# An antibody Fv against ferrous iron transport protein A

The target is ferrous iron transport protein A, a small protein associated with bacterial iron uptake. Its site combines a hydrophobic helical patch, an exposed strand edge and a neighbouring loop. All structures and binding effects here are predicted; none is measured.

Target: MRRRHRGGRRGHQHGHGKARDLYGACVGKQYTVEEVPATALLSCLGICPKSVVRKKYCYRMGGPVLLQVGSREVAVGKDIASQIIVREV

Starting Fv: VH: QVQLVQSGGEVKKPGASVKVSCKASGYTDTFYLMSWVRQAPGQGLEWMGWIRPSDGKTNYEQKFQGRVTMTTDTSTGTAYMELRSLTSDDTAVYYCARDHDYSGRIVVIYIGNVWGQGTTVTVSS VL: DIQLTQSPDSLAVSLGERATINCKSSQSLYYSGLNIDVLAWYQQKPGQPPKLLIYWADLRASGVPDRFSGSGSGTDFTLTISSLQAEDVAVYYCQQEVSAPYTFGGGTKVDIK

Binder residues are labelled HC (heavy chain) or LC (light chain) and numbered sequentially along each chain; unlabelled residues are the target's. Initially, CDR-H3 pairs with the backbone at E73, A75 and G77, the heavy chain covers the helix at L41 to L45, and the light chain surrounds Y59 to P64. Each candidate is built on and compared with the reference, the best design so far.

## The light-chain face and its heavy-chain neighbours

With HC V107I, LC N35D and LC W56Q, predicted binding falls sharply, and no reliable pose emerges. In the reference, HC V107 pairs with the A75 backbone, LC N35 hydrogen-bonds to G62, and LC W56 covers Y59, P64, L66 and A75. Losing that broad aromatic surface is a plausible cause, though the mutations cannot be separated.

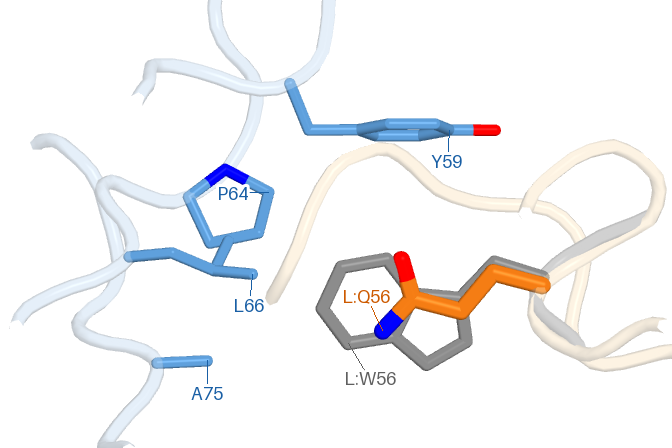
LC W56Q is overlaid on the reference pose near Y59, P64, L66 and A75, with the old side chain gray, the new one orange and the target blue. Throughout, dashed lines are the polar contacts of just the one model drawn; some don't hold up in repeat predictions, and the text doesn't count them.

Introducing HC F31I and LC N35L loosens the modelled grip. The isoleucine keeps L41 and L45 but misses C44. The leucine lies against G62 and G63, but its side chain cannot make asparagine's hydrogen bond to the G62 backbone. Either loss could matter.

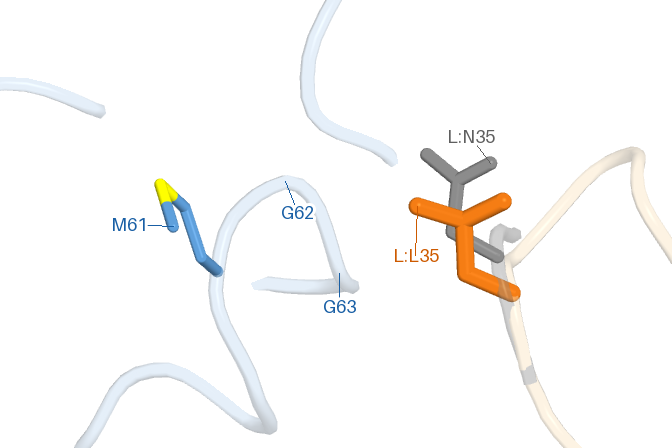
LC N35L is shown beside M61, G62 and G63.

Between the reference and a candidate carrying HC S54Y, HC V108I and LC G33L, the reference is the better predicted binder. HC I108 meets L45 as valine does, the other two positions stay clear of the target, and LC N35 switches its hydrogen bond from G62 to M61. These contacts leave the decline unexplained.

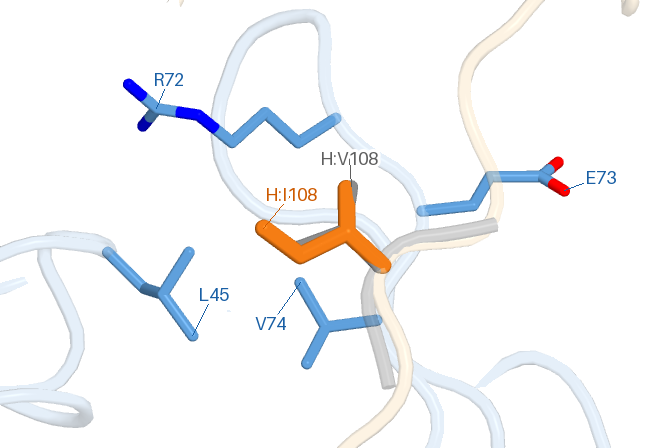
HC V108I is shown with L45, R72, E73 and V74.

The interface with HC I106V, LC L34P and LC L59Q is likely far worse, and its pose cannot be resolved. Valine shortens a side chain that reaches L41, L42 and I80, while glutamine replaces a hydrophobic partner of Y57 and Y59. Proline may also distort CDR-L1, where LC L34 skims the target.

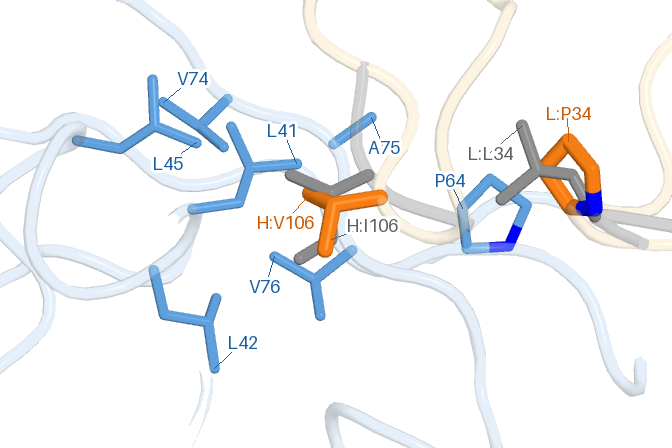
HC I106V and LC L34P are shown near L41, L42, P64, A75 and I80's neighbouring strand residue V76.

Together, HC D29Q and LC N35R disfavor binding in the model. Neutral glutamine gives up the salt bridge to R72. The arginine stays against G62 but hydrogen-bonds to the M61 backbone instead, and LC D58 loses its bond to Y59. The lost charge pair is a likely contributor.

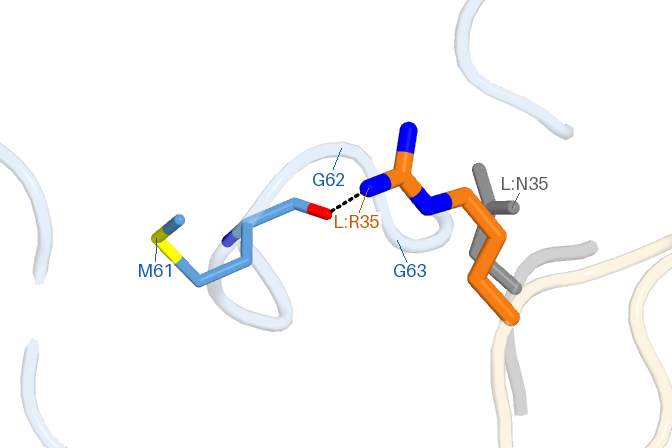
LC N35R is shown beside M61, G62 and G63.

## The strand edge and CDR-H3

After HC R105G, HC I109V and LC G33D, computed binding improves, and this candidate becomes the reference. Glycine surrenders the salt bridge to D79 yet keeps the backbone bond to G77. HC V109 still pairs with E73 and packs against L66 rather than A75, LC D33 grazes G77, and HC F31 gains R72. Smaller side chains may let CDR-H3 settle more comfortably, but no single mutation can take the credit.

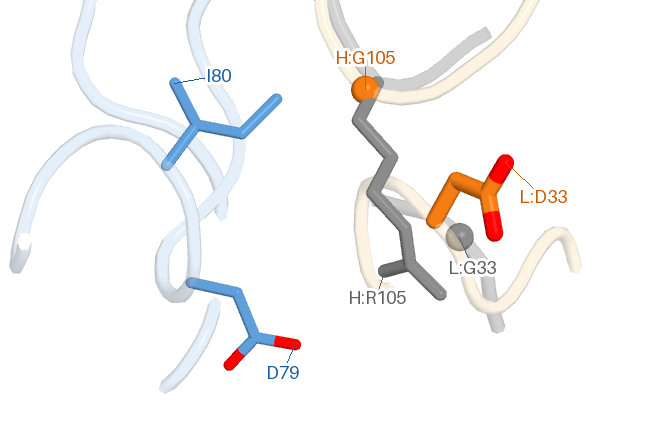
HC R105G and LC G33D are shown with D79 and I80.

Adding LC L34A and LC I36L greatly weakens the predicted grip. LC L36 retains Y59 and P64, but alanine loses light contacts with G62 and the A75 to G77 stretch. The pose shifts, and CDR-H3 loses its backbone bonds to G77 and E73. This suggests that CDR-L1 helps hold the heavy-chain loop in place.

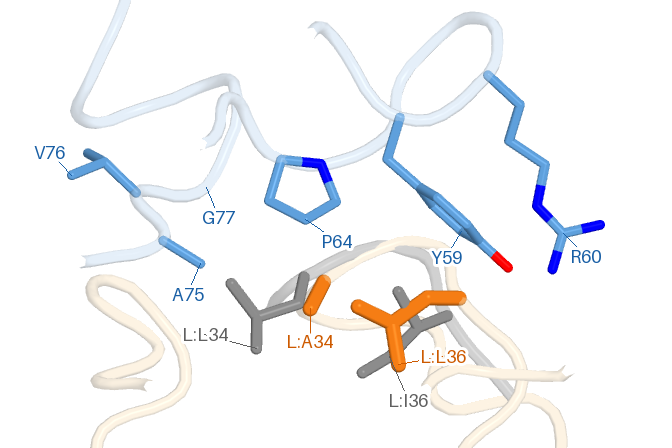
LC L34A and LC I36L are shown with Y59, P64, A75, V76 and G77.

Against a candidate with HC F31W and HC G105Y, the reference is predicted to bind far better. Tryptophan keeps the helix contacts but loses R72. Tyrosine keeps the G77 bond and packs against I80, while HC I106 loses that same residue, so the added bulk seems to displace an existing contact.

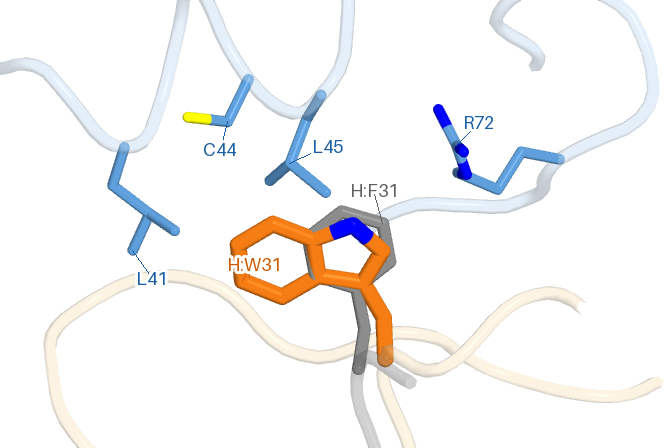
HC F31W is shown with L41, C44, L45 and R72.

HC G105V, HC V107R and HC I111T give what is likely a much poorer interface. Position 105 lets go of G77, and HC R107 forms a salt bridge with D79 in place of the backbone bond to A75. HC T111 now pairs with E73 instead of HC I111's glancing contact. The strand pairing appears to have slipped, and the new salt bridge does not rescue it.

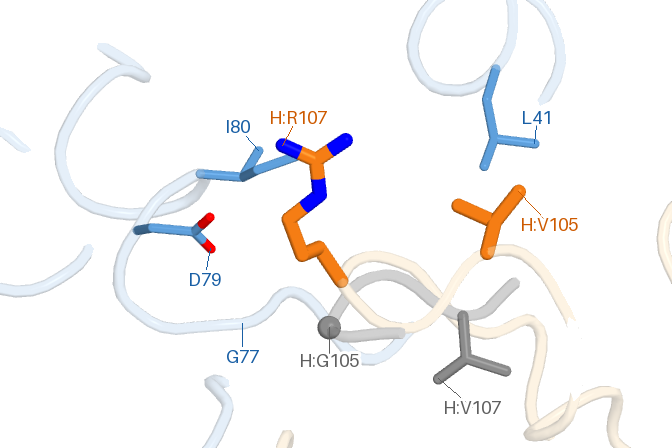
HC V107R and HC G105V are shown near L41, G77, D79 and I80, with the reference binder overlaid on the new pose.

## The helical patch and the interface rim

The combination of HC D29K, HC F31V and LC Y55H strongly disfavors modelled binding. Lysine loses the R72 salt bridge and brings a like charge, valine keeps only L41, and histidine drops a faint contact with Y57. The pose moves: HC I106 leaves L41 and L42 and takes over the G77 bond from HC G105, suggesting that CDR-H3 slides by one residue.

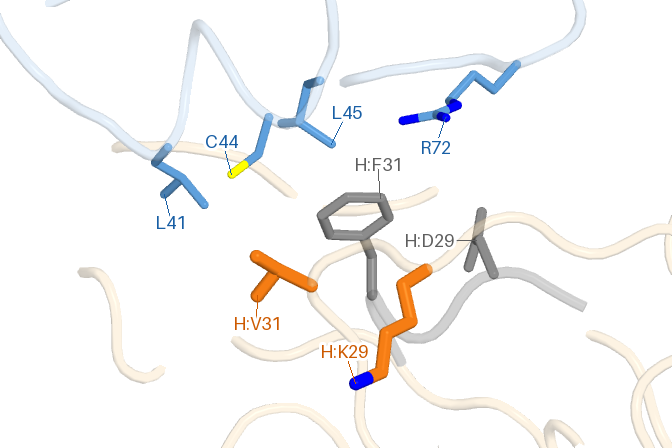
HC F31V and HC D29K are shown with L41, C44, L45 and R72.

With HC I106L and LC L34Q, predicted binding drops steeply. Leucine keeps L41 and I80 but misses L42, and glutamine skims K78 instead of A75 and V76. The CDR-H3 backbone bonds to G77 and A75 disappear, although HC I111 gains one to E73. Side-chain shape at these positions may help set the loop's alignment.

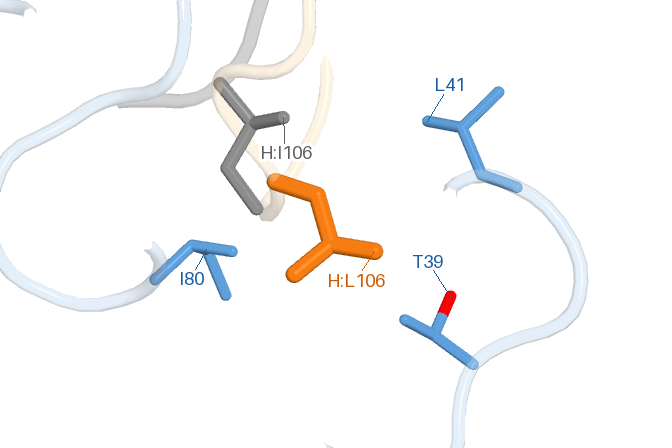
HC I106L is shown near T39, L41 and I80, with the reference binder overlaid on the new pose.

Installing HC F31V and HC G105L loosens the computed grip considerably. Valine reaches L41 and L45 but neither C44 nor R72, and LC N35 exchanges its G62 bond for M61. Like tyrosine before it, HC L105 keeps the G77 bond while taking I80 from HC I106, again suggesting crowding.

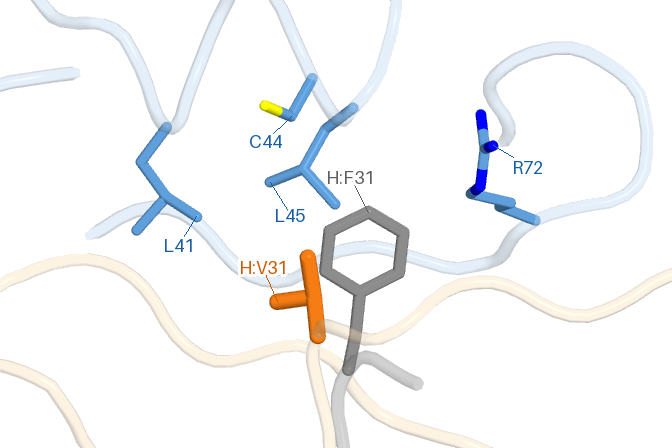
HC F31V is shown with L41, C44, L45 and R72.

A candidate with HC F31Y and HC I111G is predicted to bind better than the reference and replaces it. Tyrosine keeps an aromatic ring against L41, L45 and R72, though it loses C44. Glycine removes a marginal contact with E73. The contacts do not account for the gain; added freedom in CDR-H3 is one possibility.

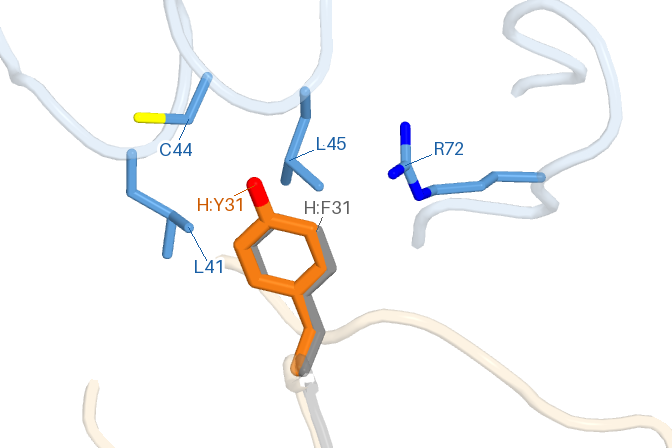
HC F31Y is shown with L41, C44, L45 and R72.

The interface with the reversions HC Y31F and LC D33G is likely about equal to that of the reference, which stays. Phenylalanine regains C44, LC G33 grazes G77 as aspartate does, and LC W56 loses P64. Unless the two reversions offset each other, neither matters much, which points to HC I111G as the source of the preceding gain.

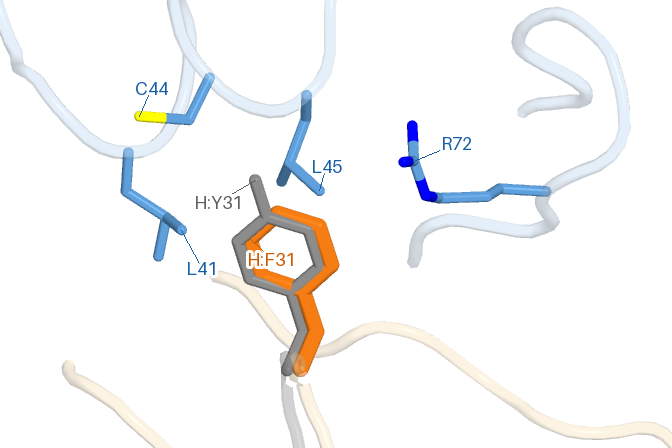
HC Y31F is shown with L41, C44, L45 and R72.

Combining HC D29E, LC L34H and LC N35S heavily disfavors predicted binding. Glutamate keeps the salt bridge and packs against R72, but HC Y31 and HC V108 lose that residue. Histidine skims only G63 and P64. Serine retains the G62 hydrogen bond without the packing or the M61 bond, and LC D58 loses its bond to Y59. Preserving charge and polarity appears insufficient when the fit changes.

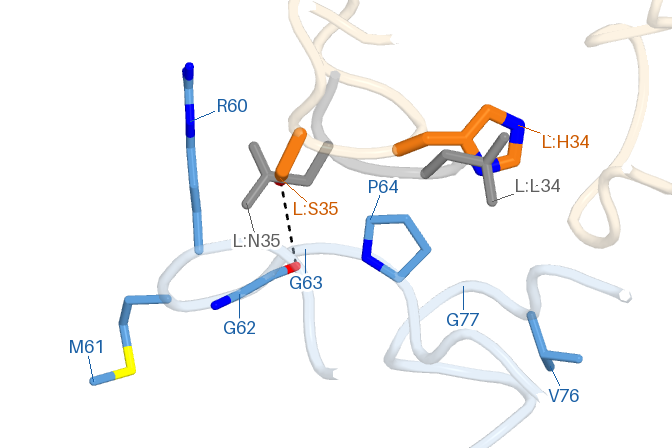
LC N35S and LC L34H are shown with M61, G62, G63, P64 and G77.

## The interface as a whole

The best design carries HC F31Y, HC R105G, HC I109V, HC I111G and LC G33D. It is predicted to bind far better than the starting Fv, with a confidently modelled interface.

Final Fv: VH: QVQLVQSGGEVKKPGASVKVSCKASGYTDTYYLMSWVRQAPGQGLEWMGWIRPSDGKTNYEQKFQGRVTMTTDTSTGTAYMELRSLTSDDTAVYYCARDHDYSGGIVVVYGGNVWGQGTTVTVSS VL: DIQLTQSPDSLAVSLGERATINCKSSQSLYYSDLNIDVLAWYQQKPGQPPKLLIYWADLRASGVPDRFSGSGSGTDFTLTISSLQAEDVAVYYCQQEVSAPYTFGGGTKVDIK

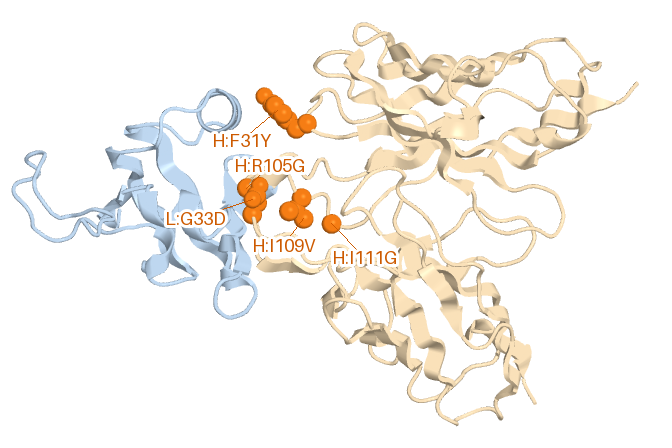
The final complex has the target in pale blue, the binder in pale orange and the side chains that differ from the start as orange spheres.

The predictions favor a CDR-H3 whose backbone pairs with G77, A75 and E73 through HC 105, 107 and 109, with glycine at HC 105 and 111. The helical patch suits isoleucine at HC 106, valine at HC 108, and phenylalanine or tyrosine at HC 31. Aspartate at HC 29 complements R72.

On the light chain, the favored arrangement has LC W56 and LC I36 over Y59 and P64, LC N35 bonding to the M61 and G62 backbone, and leucine at LC 34 despite its light contacts. LC D37 and LC D58, both untested, supply polar partners for R60 and Y59.

Because mutations come in groups, these preferences are inferences. The predictions argue against bulky hydrophobic residues at HC 105, aliphatic residues or tryptophan at HC 31, replacing LC L34 or LC N35, and trading backbone pairing for a salt bridge to D79.